# Tuning a minibinder against a Bacteroidota oxidoreductase

Our starting design is a 67-residue minibinder with three helices, modelled against an NAD(P)H-dependent oxidoreductase from Bacteroidota, possibly just one domain of it. Every structure you'll meet is computed, and every binding outcome is predicted from those models, not measured.

Here is the target: MSGICIISATQRPLSKTLKIAENYEQLLKELNVECRIFSLEKLPENFLNTEMHGKRSPGFQEIIDSEIAAFEKFIIVSPEYNGSFPGVFKVFLDALSPRYWTDKKAALAGVSDGRAGNLRGMEHLTNILNYLKVNVYHNKIPISMVSKLLDENGKLNSPETIELLRKQLDGFLKF

And here is the starting binder: QSIFDLSDEDLDEMTLDELPLLMEMMYNAYVDDDEDEDEDEESEFGRRILRLMRRIRRSYMRRRRRQ

Co-folded model of the target and the binder:
Amino acid sequence: MSGICIISATQRPLSKTLKIAENYEQLLKELNVECRIFSLEKLPENFLNTEMHGKRSPGFQEIIDSEIAAFEKFIIVSPEYNGSFPGVFKVFLDALSPRYWTDKKAALAGVSDGRAGNLRGMEHLTNILNYLKVNVYHNKIPISMVSKLLDENGKLNSPETIELLRKQLDGFLKF
Amino acid sequence: QSIFDLSDEDLDEMTLDELPLLMEMMYNAYVDDDEDEDEDEESEFGRRILRLMRRIRRSYMRRRRRQ
Repeated sequence: MSGICIISATQRPLSKTLKIAENYEQLLKELNVECRIFSLEKLPENFLNTEMHGKRSPGFQEIIDSEIAAFEKFIIVSPEYNGSFPGVFKVFLDALSPRYWTDKKAALAGVSDGRAGNLRGMEHLTNILNYLKVNVYHNKIPISMVSKLLDENGKLNSPETIELLRKQLDGFLKF
Repeated sequence: QSIFDLSDEDLDEMTLDELPLLMEMMYNAYVDDDEDEDEDEESEFGRRILRLMRRIRRSYMRRRRRQ
């Protein structure tokens, strides 16, 4: 019935974050689980002014309905921006009524070119999501030095990283 | 290269507030890996996690003493 929405939490085009989201999508397909990627690239520029402080547009409401309201489980893949998750994702969360998130379930993956794998950003997100009454799965994956982990086709080339993601998914599907 | 291939230098360059977070995340990955009903077997993946956790603890404790 409802599948998994994989959120690629950046507006950066051709991001490594999106590549990781695509690897999650492939793993879920191999598990026969329906899923869809929601990239924040789909969001209109300056949507805070149009969607939070103004009248909500039909196009933005359609994004909410199709990408958030339609799903019960989310995988949030977030890059590390200044030791945290990107501000655009916080703006997106602020633009939605908390009721869209209540009792939803989320698993987190942090992505960085550096060593930290967005460890802090995943904790910041966990606190925010807990406030919104999202159930956050305990197994959070830091993906460090991501540029070294992706081949020329955007596929993970690390068996250990693939196994981390697969074991996270195995548990999250039962969550 | 994966987080399992982080060198001791990589760990030493992580901040002291990051190491406990990494430890927690590895612990959570370890307990999820230990789903095997065969009680006398430990997976190679689990052994790699345990080795990384020991290295994280050593880096943390050594630097904590200097502060």

The binder's opening loop lies along target P142, M145, K148, E160 and L164. Its first helix and the following loop pass two target arginines, R115 and R120. The second helix crosses target L119 and P142 to reach H138, and the third rests by target E160, E163 and L164.

All substitutions are in the binder. Each design is built on the running best and compared with it, beginning with this one.

## 1. L22F and M25A

We begin in the second helix, where L22 touches target L119, and M25 spreads across target L119, M122, K140 and P142. Predicted binding after these substitutions is better than that of the starting design, so both carry forward. F22 now spans target L119 and P142, while A25 keeps only P142. The ring may cover this nonpolar patch better with a small neighbor making room, though we can't divide the credit.

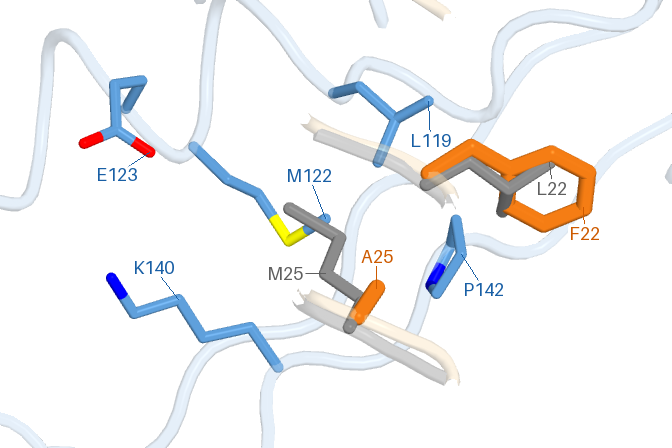
L22F and M25A beside target L119, M122, K140 and P142, with old side chains gray, new ones orange and target residues blue. The close-ups each come from a single predicted structure, whose polar contacts are dashed; the discussion ignores those that don't recur across predictions.

## 2. L6Y and M14L

Both positions are in loops, L6 against target M145 and M14 against target R115. This variant is predicted to bind more avidly than the running best, and takes its place. Y6 keeps M145 and hydrogen-bonds to target S144 and the R115 backbone, while L14 adds target A116. Binder S2 also gains a hydrogen bond to target E160. Tyrosine plausibly suits this spot by offering both a ring and a hydroxyl.

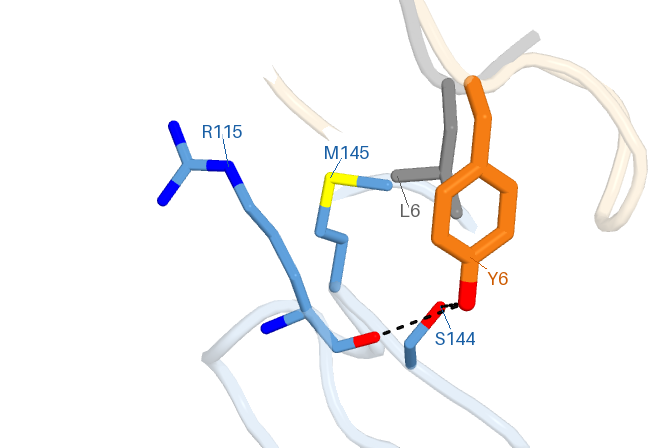
L6Y with target R115, S144 and M145.

## 3. E9L and L14D

E9, in the first helix, has no lasting target contact, while L14 leans on target R115 and A116. What this variant is predicted to do to binding is reduce it sharply, so we drop it. No reliable complex emerges. Aspartate near arginine sounds attractive, but position 14 may need nonpolar bulk instead.

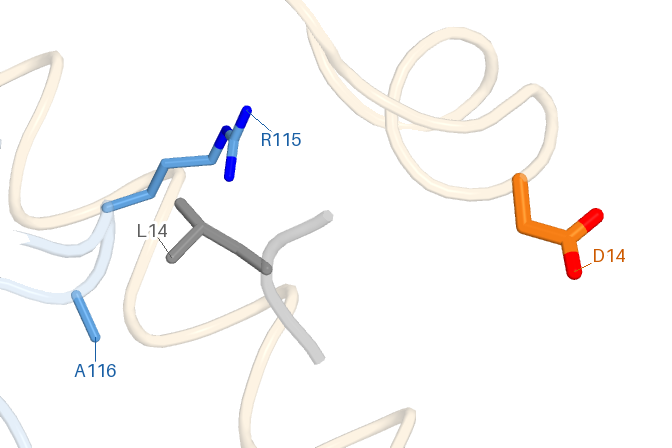
L14D overlaid on the earlier design's pose, with target R115 and A116.

## 4. D17N, E18D, N28Q and R48S

D17 grazes target R120, and E18 rests against it in a salt bridge. N28 hydrogen-bonds to the backbone of target H138, and R48 pairs with target E160. Predicted binding is worse than that of the running best, which stays. N17 still only grazes R120, and the shorter D18 keeps the bridge but loses the snug contact. Q28 loses its hydrogen bond, and S48 lets go. These losses probably add up.

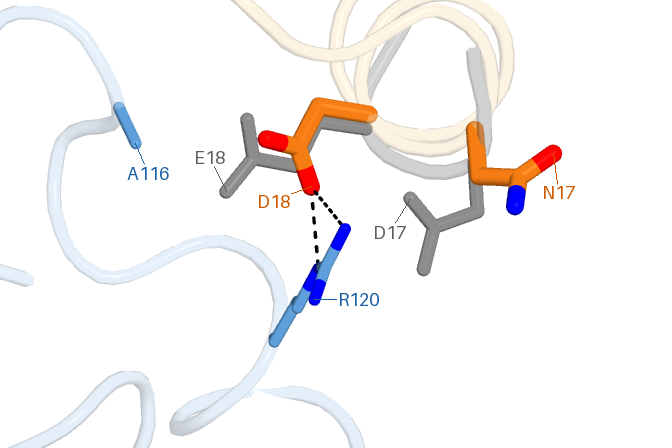
E18D and D17N near target A116 and R120.

## 5. D17E, D36S, D40G and F45L

D17 barely reaches target R120, and neither D36 nor D40 holds the target. F45, in the third helix, lies against target E163, L164 and K167. This variant is expected to bind more avidly, and becomes the running best with all four substitutions. E17 forms a salt bridge with R120, presumably thanks to its extra methylene, and S36 hydrogen-bonds to K167. G40 stays clear, and L45 touches only E163. The polar gains may explain the result, but neither is isolated.

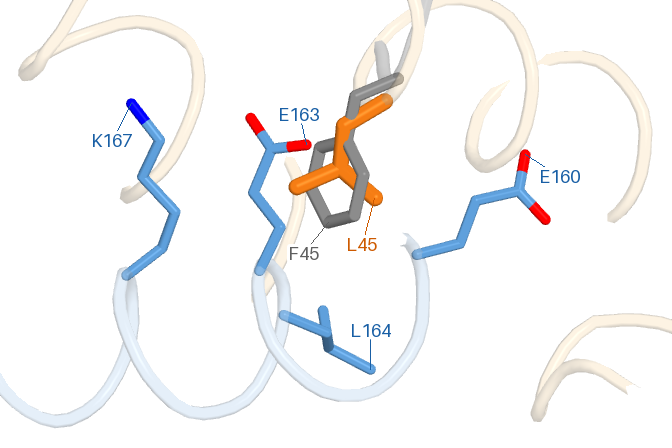
F45L beside target E160, E163, L164 and K167.

## 6. E24R and R51D

E24, in the second helix, sits near a like charge, target E123. R51 has no steady partner on the target. The predicted effect on binding is essentially nothing, and we keep the running best. R24 does make a salt bridge with E123, while D51 stays clear. Perhaps water screens this pair, so correcting the charge is worth little.

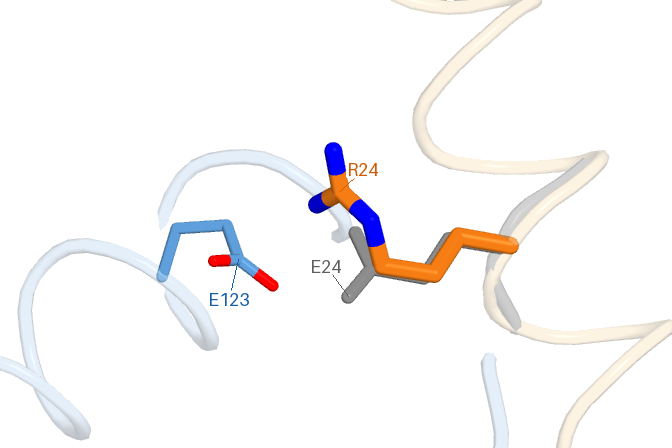
E24R facing target E123.

## 7. E9R, T15I, E18I and E37M

E9 now brushes target R115. T15 hydrogen-bonds to target R120, E18 forms a salt bridge with it, and E37 pairs with target K167. Binding after these substitutions is predicted to be far worse, and none is kept. The model finds no dependable placement. Isoleucines offer R120 neither charge nor side-chain hydrogen bonds, which is one plausible cause.

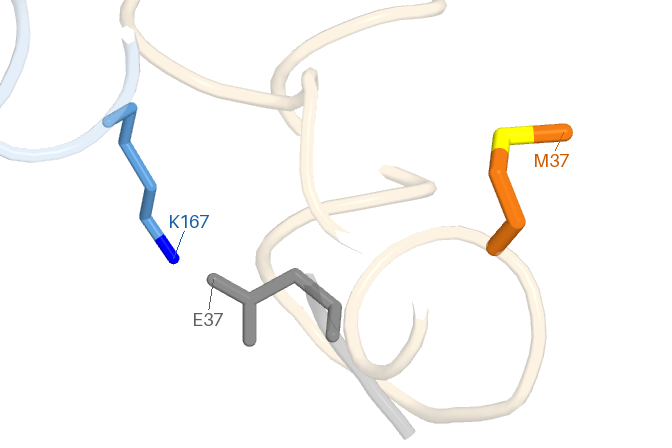
E37M superimposed on the earlier design's pose, near target K167.

## 8. D5R and Y6R

Back in the opening loop, D5 skims target M145, while Y6 engages target R115, S144 and M145. This variant is predicted to bind much less avidly than the running best, so we set it aside. R5 gains a salt bridge with target E160, but R6 merely lies against R115, a like charge. Binder Q1 and S2 lose their hydrogen bonds too. The new bridge apparently can't repay a loosened loop.

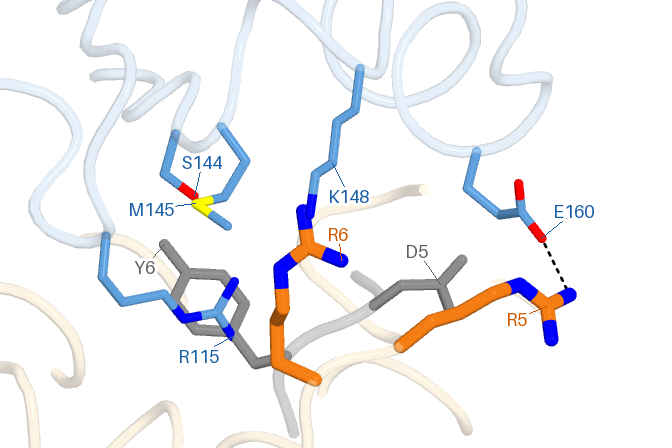
Y6R and D5R among target R115, S144, M145, K148 and E160.

## 9. E18N, L21F, A29N and R48W

E18 pairs with target R120, and L21 nestles against target L119, R120 and E123. A29 lightly touches target N139 and L164, and R48 pairs with target E160. What this variant does to predicted binding is cut it severely, and the running best stands. There's no trustworthy pose to inspect, but removing charged partners while adding large rings could cost both attraction and fit.

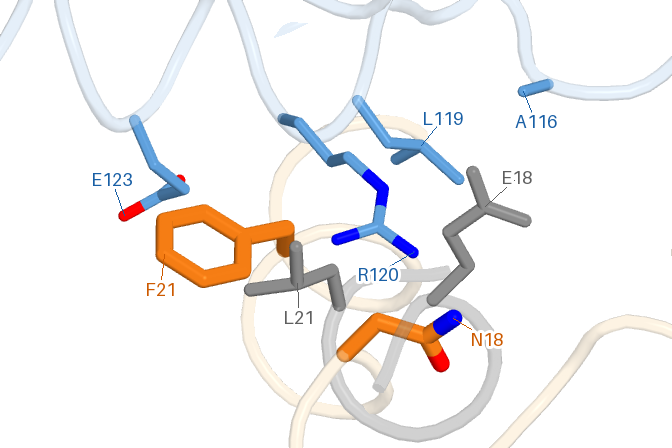
L21F and E18N placed on the earlier design's pose, with target A116, L119, R120 and E123.

## 10. E17D and I49R

E17 holds its salt bridge to target R120, and I49, in the third helix, just reaches target L164. Predicted binding is far worse than that of the running best, so neither substitution stays. D17 again only grazes R120, supporting the idea that length matters here. R49 finds no partner and might disturb the binder's own packing, so the blame may be shared.

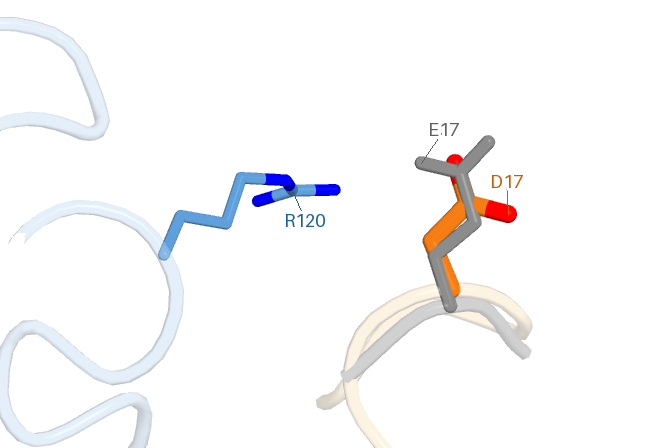
E17D next to target R120.

## 11. S2A and E17L

S2 hydrogen-bonds to target E160, and E17 pairs with target R120. The variant is expected to bind far less avidly, and we leave it behind. A2 now touches target L149, binder Q1 loses its contacts, and L17 hardly meets R120. Neither new side chain can hydrogen-bond, which probably matters opposite these charged residues.

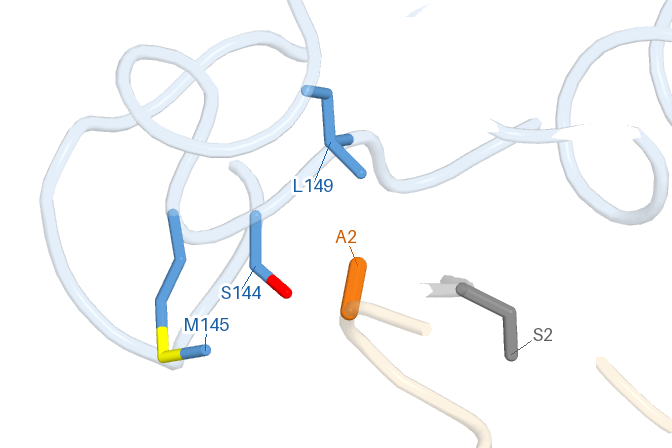
S2A near target S144, M145 and L149, with the old binder laid onto the new pose.

## 12. E37D and L45M

E37, in a loop, forms a salt bridge with target K167, and L45 touches target E163. What this pair is expected to do to binding is next to nothing, so the running best remains. D37 loses the bridge, while M45 adds target L164. Either the changes cancel or neither contact counts for much.

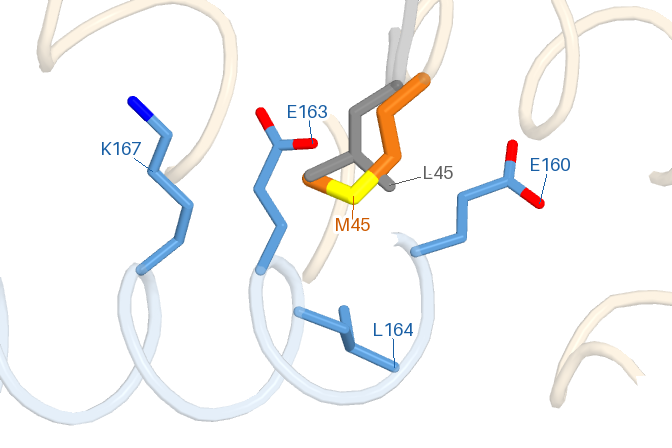
L45M with target E160, E163, L164 and K167.

## 13. I3Y, Y6F, E13K and F22K

I3 tucks among target I143, L149, T161 and L164, and Y6 hydrogen-bonds to target S144 and the R115 backbone. E13 lies against target R115, and F22 covers target L119 and P142. Predicted binding is much worse, and we discard the set. No convincing complex forms. Possible causes include crowding at 3, the missing hydroxyl at 6, repulsion at 13 and a charge on nonpolar surface at 22.

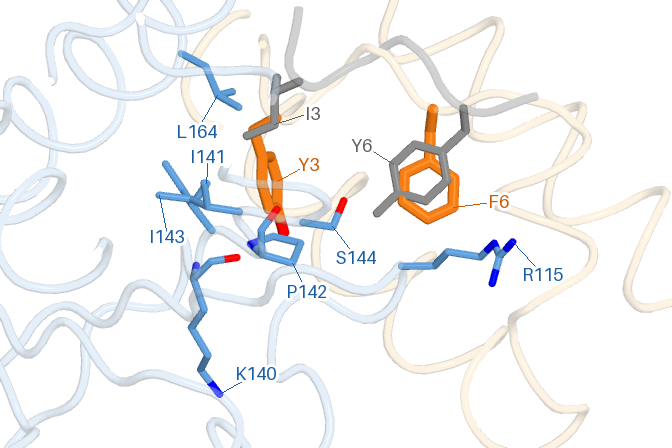
I3Y and Y6F overlaid on the earlier design's pose, with target R115, P142, I143, S144 and L164.

## 14. F4Y, D10Y, E18K and R48I

F4 rests on target E160 and L164. D10, E18 and R48 form salt bridges with target R115, R120 and E160, respectively. This variant is predicted to bind far less avidly than the running best, and goes no further. Its position on the target is uncertain. I'd suspect the lost charge pairs, especially with lysine now set opposite R120.

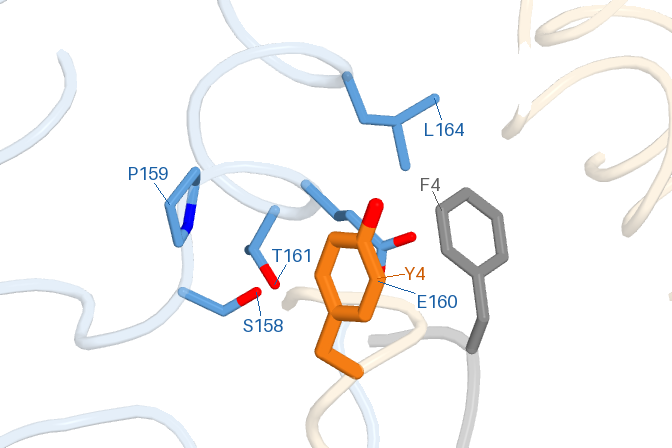
F4Y mapped onto the earlier design's pose, near target E160, T161 and L164.

## 15. E18R and A25E

In the second helix, E18 pairs with target R120 and A25 sits against target P142. The predicted effect on binding is a steep reduction, so neither is retained. The model can't settle on a pose. Arginine would face another arginine, and glutamate would press a charge against proline's nonpolar ring. Either could be costly.

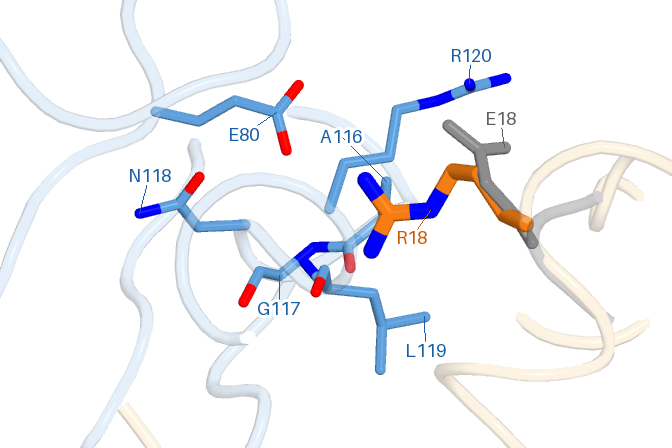
E18R laid onto the earlier design's pose, with target A116, L119 and R120.

## 16. Y6Q, E18L, L21E and F22M

Y6 engages target R115, S144 and M145, and E18 pairs with target R120. L21 and F22 both cover target L119. Binding after these substitutions is predicted to be far worse, leaving the running best unchanged. We get no reliable arrangement to examine. Losing aromatic rings and putting an acid by target L119 and E123 could hurt, as could uncoupling R120.

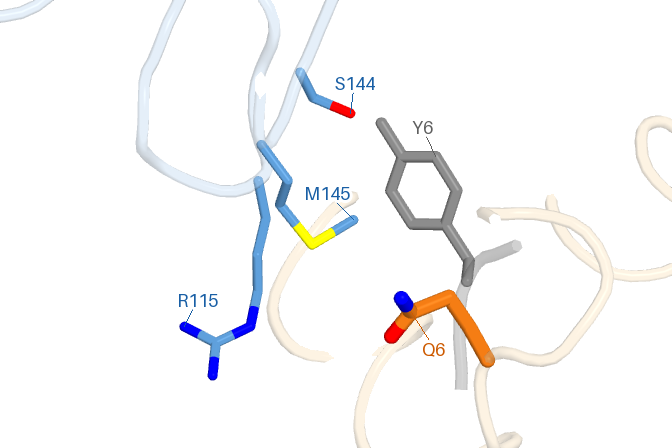
Y6Q superimposed on the earlier design's pose, with target R115, S144 and M145.

## 17. L14F and F22L

L14 touches target R115 and A116, and F22 spans target L119 and P142. This variant is expected to bind less avidly than the running best, which we keep. F14 has the same partners as before, but L22 loses P142, and binder S2 releases target E160. Despite a new salt bridge from binder E18 to R115, the result is consistent with the ring being more useful at 22.

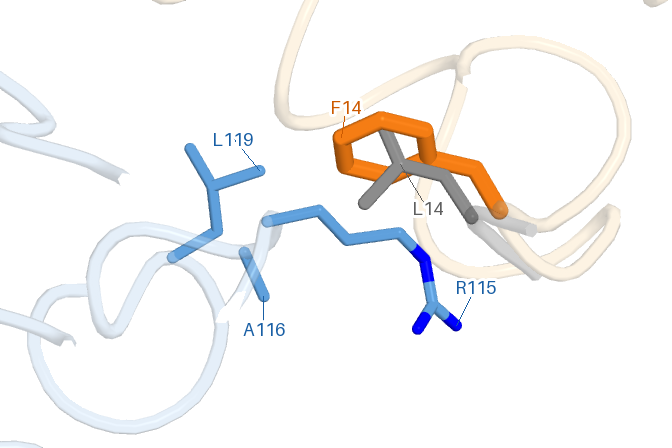
L14F beside target R115, A116 and L119.

## 18. M23F and S36D

Both lie in the second helix, where M23 has no lasting target contact and S36 hydrogen-bonds to target K167. What this variant does to predicted binding is essentially nothing, and it isn't carried forward. F23 stays off the target, while D36 loses the bond and sits near target D170, a like charge. That suggests serine contributes little here.

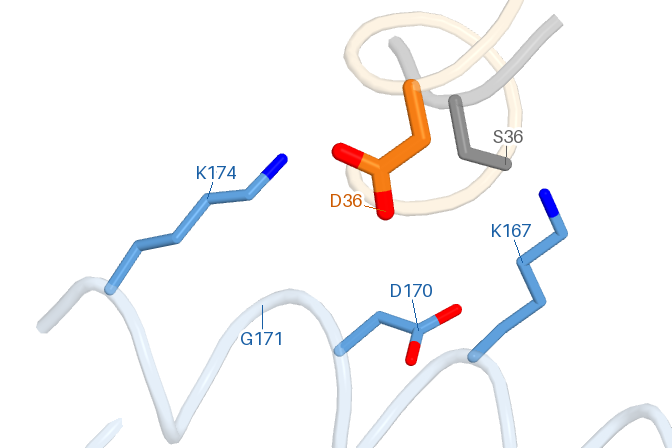
S36D near target K167, D170, G171 and K174.

## What this target wants

The best design overall is design 5, carrying L6Y, M14L, D17E, L22F, M25A, D36S, D40G and F45L. Its interface is modelled with confidence, and its predicted binding is far better than the start's.

Its sequence is: QSIFDYSDEDLDELTLEELPLFMEAMYNAYVDDDESEDEGEESELGRRILRLMRRIRRSYMRRRRRQ

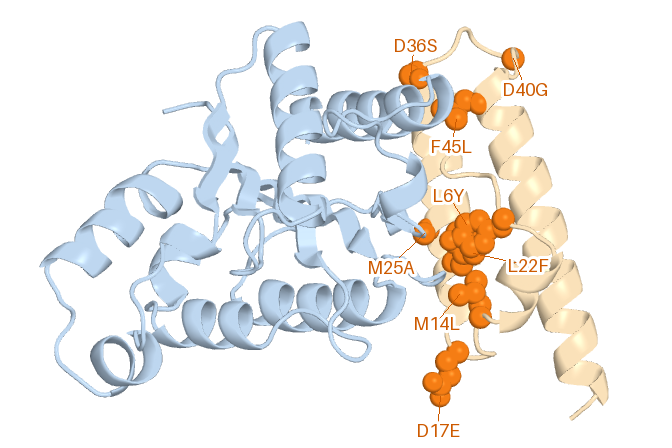
The whole final complex, with the target pale blue, the binder pale orange and side chains that differ from the start as orange spheres.

Because substitutions came in groups, advice on any single position is an inference. Around target R120, the predictions favor long acidic side chains at binder positions 17 and 18, with a hydrogen-bonding threonine at 15. Every design that replaces E18 has weaker predicted binding, though always alongside other changes.

Over target L119 and P142, they favor nonpolar cover from binder L21, F22 and a small A25. Toward target R115, they favor the ring and hydroxyl of Y6, with leucine at 14. Binder S2, I3, F4 and R48 appear worth keeping around target E160 and L164, as does D10 opposite R115. Binder positions 23, 24, 36, 37, 45 and 51 seem more forgiving.

The predictions argue against positive charges opposite the target's arginines, charges on its nonpolar patch, and shortening or neutralizing the acids that reach R120. An extra salt bridge alone doesn't guarantee better predicted binding.